Student: The target is the cellulose/chitin binding protein BQ2027_MB2009 from Mycobacterium bovis: ATARATLSVTSTWQTGFIARFTITNSSTAPLTDWKLEFDLPAGESVLHTWNSTVARSGTHYVLSPANWNRIIAPGGSATGGLRGGLTGSYSPPSSCLLNGQYPCT

The starting nanobody, numbered sequentially along its chain, is: EVQLVESGGGVVQPGRSLRLSCAASGFTLSDYFMHWVRQAPGKGLEWIGNIEPKGETDYNPSLKSLVTISRDDSTNTLYLQMNSLRAEDTAIYYCARMGPSEGGSADTGDGFDYWGKGTLVTVSS

Structure prediction before any mutation:
Amino acid sequence: ATARATLSVTSTWQTGFIARFTITNSSTAPLTDWKLEFDLPAGESVLHTWNSTVARSGTHYVLSPANWNRIIAPGGSATGGLRGGLTGSYSPPSSCLLNGQYPCT
Amino acid sequence: EVQLVESGGGVVQPGRSLRLSCAASGFTLSDYFMHWVRQAPGKGLEWIGNIEPKGETDYNPSLKSLVTISRDDSTNTLYLQMNSLRAEDTAIYYCARMGPSEGGSADTGDGFDYWGKGTLVTVSS
């Protein structure tokens, strides 16, 4: 794939979690205005993000670039994270896609 | 009562380094995400970076090579080390605590329940 994303949980506790993302541009052209989207199960939410902005529709979330990371140079990457809310047991995000096209790894 | 007090600002020459401090009282720093944010004259807020409770940091990538965030738990003090300062780094620098509820994005200055008053850094020859 010419681009890929990871979205990984790095911490959980009884009421929340931290997840971090990396978007990698392996192509020869700039990757611009990326979007990273995913679903969270009931009981989980995104409360706060950095290096991205977030929009929510029901259980679906879309992360969009911050002003400074809209453009990822060939061979480059962008990183960021989120703090999530949690009630009950943690389950990982599902249906994770970069630019509506590349499943997260 | 929760308070955040920044210090260490002032006038510095270009190319110099400066360390800012944020003394916290009324809460334990390592229980919260703590952030640094700045505002240059006539500009909006610019997020610099954060440190999470376990000590991991993340940064605005345009500033990452110039800044380091650290924390001294024994004095409950947050630090921002800034290197190779330039005129565009002139700003009021704030420390801010991430609140527990939904707050949007740190990148736009949202989600903070307490702020310091700020400390002014002026980079001038």
């Amino acid at each position: 794939a010419t681009a890929r994303a990871t979205l990984s949980v790095t911490s959980t506790w009884q009421t929340g979690f931290i997840a971090r993302f990396t978007i990698t541009n392996s192509s020869t052209a700039p990757l611009t205005d990326w979007k990273l989207e995913f679903d969270l199960p009931a009981g989980e939410s995104v409360l706060h993000t950095w290096n991205s902005t977030v929009a929510r529709s029901g259980t679906h979330y879309v992360l969009s670039p911050a002003n400074w990371n809209r453009i990822i140079a060939p061979g480059g990457s962008a990183t960021g994270g989120l703090r999530g809310g949690l009630t009950g047991s943690y389950s990982p995000p599902s249906s994770c896609l970069l630019n509506g096209q590349y499943p997260c790894t | 009562e929760v308070q955040l007090v920044e210090s260490g600002g002032g006038v510095v020459q270009p190319g110099r380094s400066l360390r800012l401090s944020c003394a916290a009282s009324g809460f334990t720093l390592s229980d919260y995400f703590m952030h640094w944010v700045r505002q240059a004259p006539g500009k909006g807020l610019e997020w610099i970076g954060n440190i999470e409770p376990k000590g991991e940091t993340d940064y605005n990538p345009s500033l990452k090579s110039l800044v380091t965030i650290s924390r001294d738990d024994s004095t409950n003090t947050l630090y921002l080390q800034m290197n190779s300062l330039r005129a565009e780094d002139t700003a009021i620098y704030y420390c801010a605590r991430m609140g527990p509820s939904e707050g949007g994005s740190a990148d736009t200055g949202d989600g903070f329940d307490y702020w310091g008053k700020g400390t002014l850094v002026t980079v001038s020859s």

All structures and outcomes here come from computed predictions, not measurements. Is the interaction likely to be reinforced by D107S?

Tutor: No, it is likely to be badly undermined. In CDR3, Asp107 rests against target Trp50, Asn51, Ala66 and Trp68 and hydrogen-bonds to the target backbone at Asn51 and Ser52. With serine, perhaps too short for those bonds, no reliable binding position emerges. Asp107 stays.

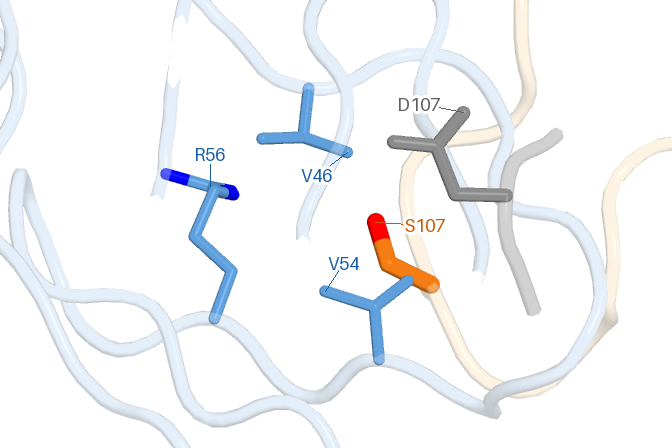
D107S, with the old binder overlaid on the new pose, shows the old side chain gray, the new orange, and target Val46, Val54 and Arg56 blue. The close-ups each come from a single predicted structure, whose polar contacts are dashed; a bond that most other predictions lack is treated as absent in the text.

Student: How do P100E, S101G and A106S together affect recognition?

Tutor: Predicted recognition looks essentially the same, so none is kept. A backbone bond to target Arg83 shifts from binder position 100 to 101. Ser106 adds bonds to target His48, but binder Asp110 loses its own, so gains and losses may cancel.

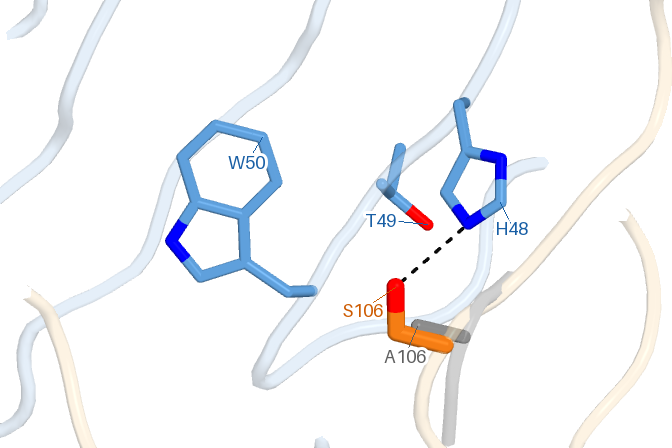
A106S beside target His48, Thr49 and Trp50.

Student: Would A106N be a gain or a loss for binding?

Tutor: A large predicted loss. Binder Ala106 pairs its backbone with target Thr49, whereas the asparagine variant cannot be placed with confidence. The bigger side chain may crowd that pairing.

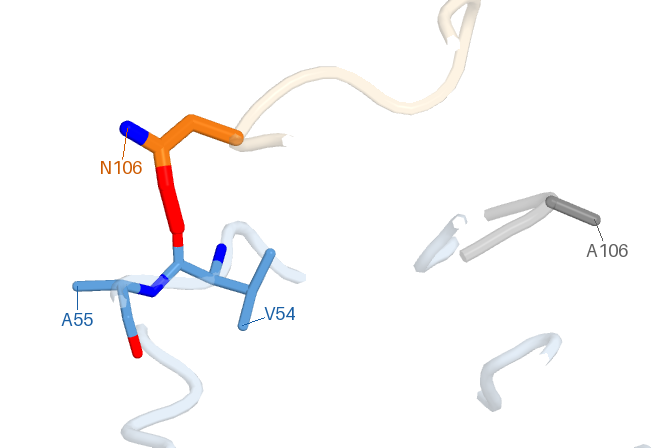
A106N near target Val54 and Ala55, with the old binder overlaid on the new pose.

Student: Is P100E alone worse at binding than the best design so far?

Tutor: No, it is predicted to be better, and it carries forward. The contacts don't explain why: Pro100's backbone bond to target Arg83 disappears, and Glu100 only grazes target Leu47 and Arg83. Negative charge near that arginine might help.

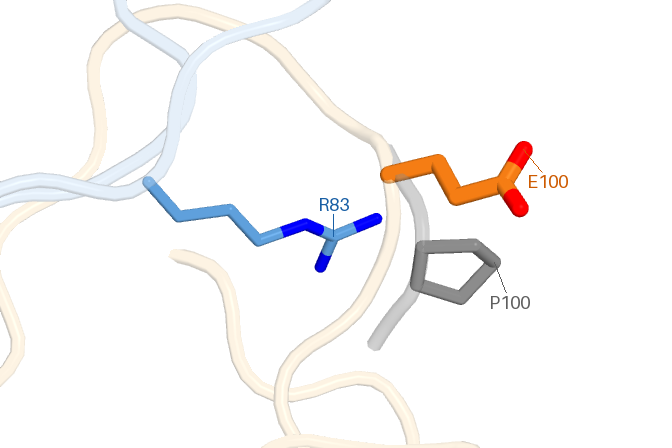
P100E beside target Arg83.

Student: Is F33I likely to reinforce the interaction?

Tutor: Yes, it is likely reinforced, and F33I joins P100E. In CDR1, isoleucine covers target Ile18, Trp50 and Arg83 as phenylalanine does. Its smaller size may let CDR2 settle closer, since binder Glu52, Pro53 and Thr57 gain contacts with target Thr10, Ile18 and Arg20, respectively.

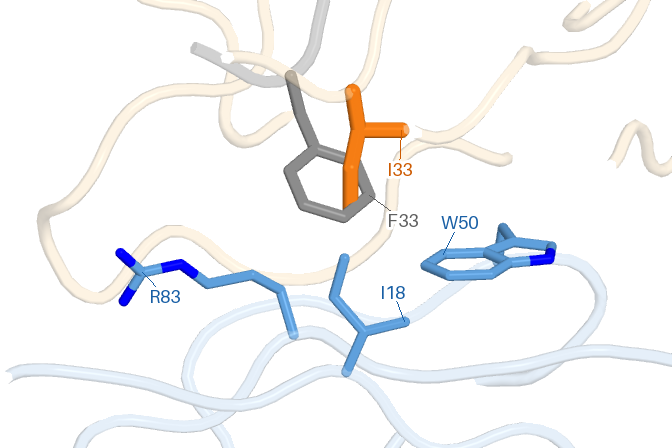
F33I beside target Ile18, Trp50 and Arg83.

Student: Could you help me understand what F112Y does to recognition?

Tutor: Recognition is predicted to suffer. Phe112 in CDR3 has no steady target contact, while tyrosine reaches target His48. However, binder Glu52, Pro53 and Asp58 each lose a contact, which may outweigh the gains. Phe112 stays.

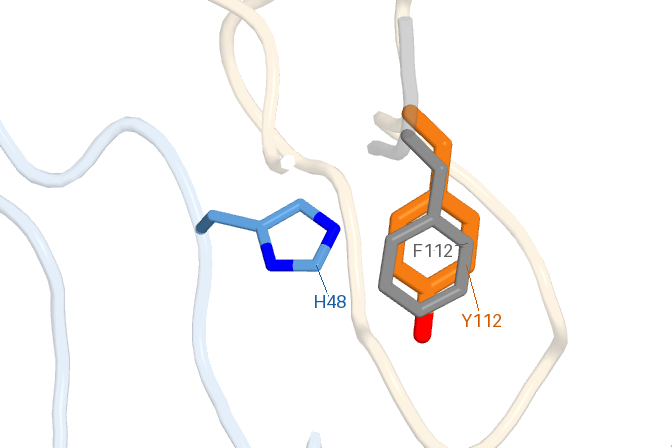
F112Y beside target His48.

Student: Would M98Y, G103Q and G111N be a gain or a loss?

Tutor: A large loss in predicted binding. Beforehand, binder Met98 lies against target His48 and Arg83, Gly103 pairs with target Leu47's backbone, and Gly111 brushes target His48. Afterwards, there is no dependable fit. Added bulk in CDR3 is a plausible cause, but no single swap can be blamed.

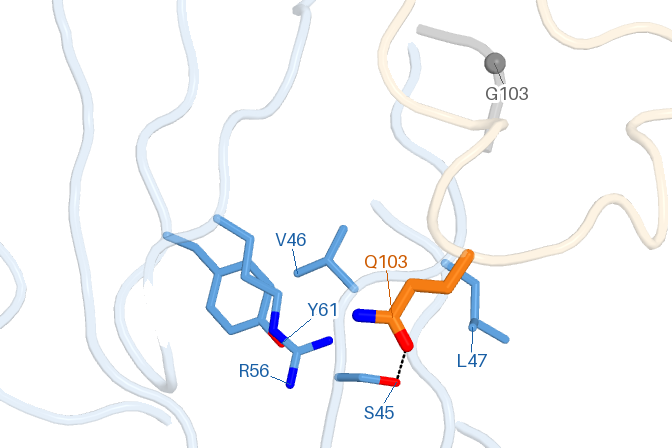
G103Q near target Ser45, Val46, Leu47, Arg56 and Tyr61, with the old binder overlaid on the new pose.

Student: Is the variant with K54H, D58S and G104N worse than the best design so far?

Tutor: Yes, it is predicted to bind far worse, and its placement is uncertain. Binder Asp58 normally forms a salt bridge with target Arg20 and hydrogen bonds with target Trp50, Thr79 and Gly80, a network serine probably cannot sustain. But Lys54 also bonds to target Thr10, and Gly104 to target Leu47 and Thr49, so any of these swaps could matter.

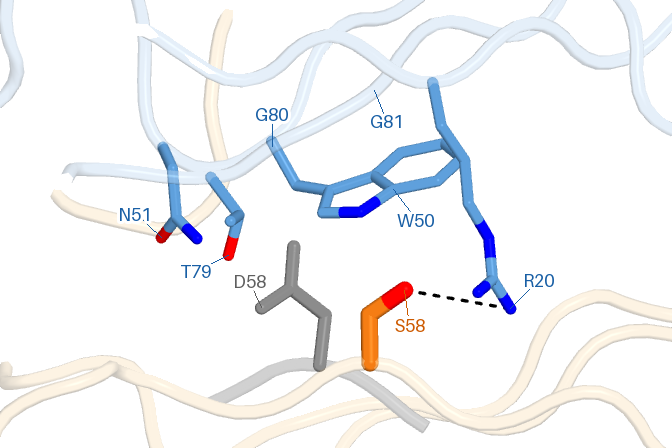
D58S beside target Arg20, Trp50, Asn51, Thr79, Gly80 and Gly81.

Student: Is A106S by itself likely to reinforce the interaction?

Tutor: No, it likely undermines it. Serine keeps alanine's backbone pairing with target Thr49 and adds a side-chain bond there, but CDR2 loses contacts with target Thr10 and Ile18. A local gain may come at the cost of fit elsewhere, and Ala106 stays.

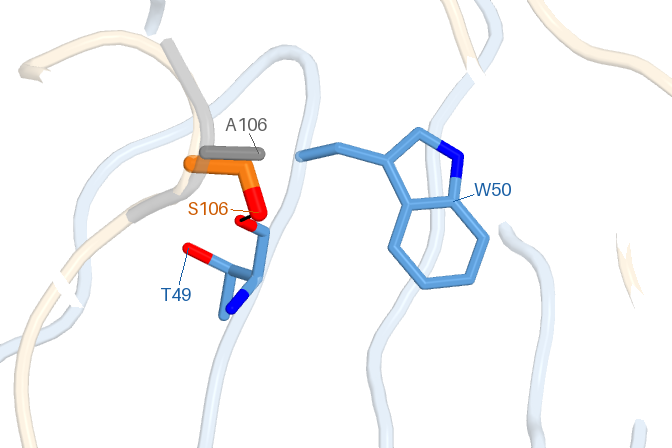
A106S beside target Thr49 and Trp50.

Student: What happens to recognition with K54L, G103K and G111S?

Tutor: It is expected to suffer greatly, with no convincing bound arrangement. Leucine cannot reproduce Lys54's side-chain bond to the backbone of target Thr10. Replacing the glycines near target Leu47 and His48 might also distort CDR3, though these effects can't be separated.

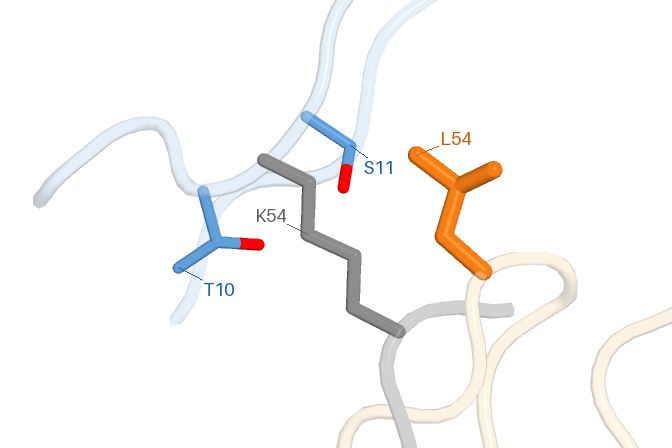
K54L beside target Thr10 and Ser11.

Student: Are G104L, D110N and G111K a gain or a loss?

Tutor: A large predicted loss, leaving the binding position unresolved. In the best design so far, Asp110 and Gly111 hardly engage the target, while Gly104 pairs with the backbone of target Leu47 and Thr49. That makes G104L a suspect, although no variant isolates it.

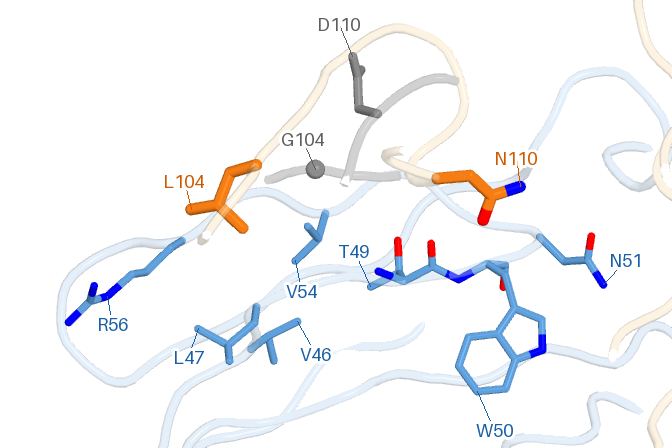
G104L and D110N near target Val46, Leu47, Thr49, Trp50, Asn51, Val54 and Arg56.

Student: Does G103L bind worse than the best design so far?

Tutor: Yes, it is modelled as worse. Leucine nestles against target Val46, Leu47, Val54 and Ala55, but glycine's backbone bond to that Leu47 is gone, along with some CDR2 contacts. This target strand seems to reward backbone pairing over hydrophobic bulk.

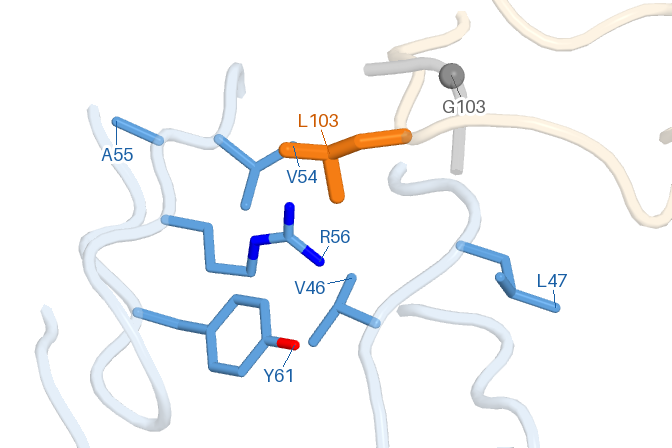
G103L near target Val46, Leu47, Val54 and Ala55, with the old binder overlaid on the new pose.

Student: Is Y59T likely to reinforce the interaction?

Tutor: No, it is likely undermined. Either residue at this CDR2 position bonds through its backbone to target Asn51. With threonine, however, neighbouring Asp58 loses its packing against target Arg20 and its bond to target Gly80, so tyrosine may help position it.

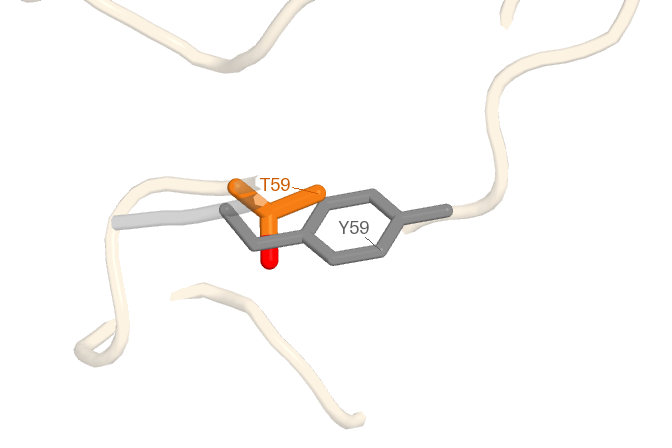
Y59T, with no target residue near enough to draw.

Student: I wonder how E52W affects recognition.

Tutor: Predicted recognition suffers severely. Glu52 in CDR2 hydrogen-bonds to target Thr10 and forms a salt bridge with target Arg20. Tryptophan gives no trustworthy complex, perhaps because its large rings don't fit there.

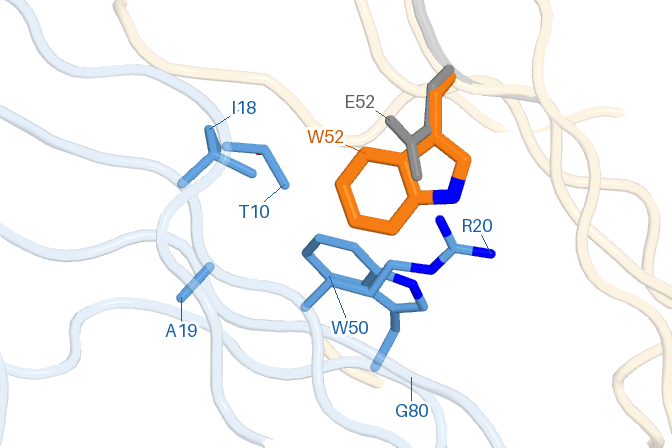
E52W near target Thr10, Ile18, Arg20 and Trp50, with the old binder overlaid on the new pose.

Student: Would I33F, E52H and M98D be a gain or a loss?

Tutor: A slight predicted gain, and all are kept. Where Met98 simply leans on target His48 and Arg83, Asp98 hydrogen-bonds to the histidine and forms a salt bridge with the arginine, as binder Glu100 now also does. His52 trades glutamate's polar bonds for packing against target Ile18 and Trp50. Restored Phe33 keeps isoleucine's partners and adds target Trp13. Charge pairing plausibly helps, but no swap earns the credit alone.

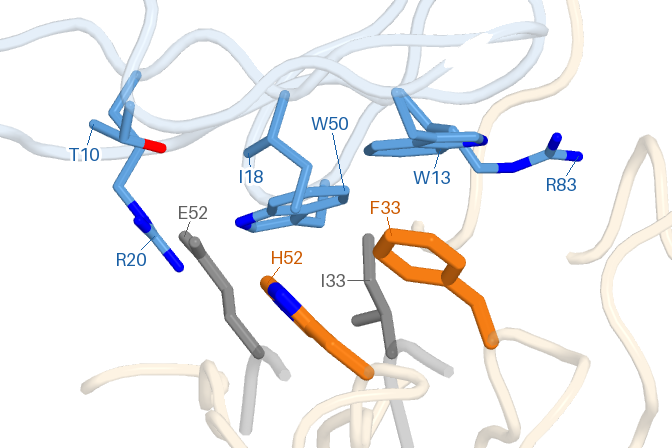
I33F and E52H beside target Thr10, Trp13, Ile18, Arg20, Trp50 and Arg83.

Student: Which design is best overall?

Tutor: That last variant, which differs from the start by E52H, M98D and P100E. It is predicted to bind far better than the start, with moderate confidence in the modelled interface: EVQLVESGGGVVQPGRSLRLSCAASGFTLSDYFMHWVRQAPGKGLEWIGNIHPKGETDYNPSLKSLVTISRDDSTNTLYLQMNSLRAEDTAIYYCARDGESEGGSADTGDGFDYWGKGTLVTVSS

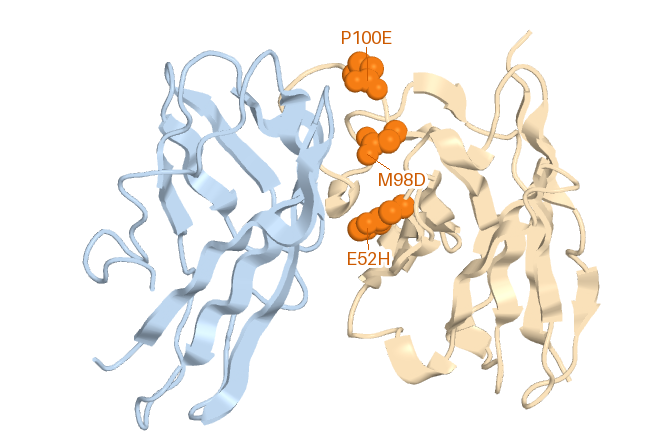
The final complex, with the target pale blue, the binder pale orange, and the E52H, M98D and P100E side chains as orange spheres.

Student: What does this target want from a binder?

Tutor: The predictions favor small CDR3 residues, Gly103, Gly104 and Ala106, whose backbones pair with the target strand around Leu47 and Thr49, followed by Asp107 holding the adjoining target loop. They also favor acids facing the target's arginines: binder Glu56 and Asp58 at Arg20, Asp98 and Glu100 at Arg83, and Glu102 at Arg56.

Around target Ile18, Trp50 and Trp68, they favor hydrophobic or aromatic cover from binder Trp47, His52 and either phenylalanine or isoleucine at 33, with Tyr59 and Phe112 best retained. They disfavor enlarging the small CDR3 residues, shortening Asp107 to serine, putting tryptophan at binder position 52, and most swaps that loosen CDR2's contacts.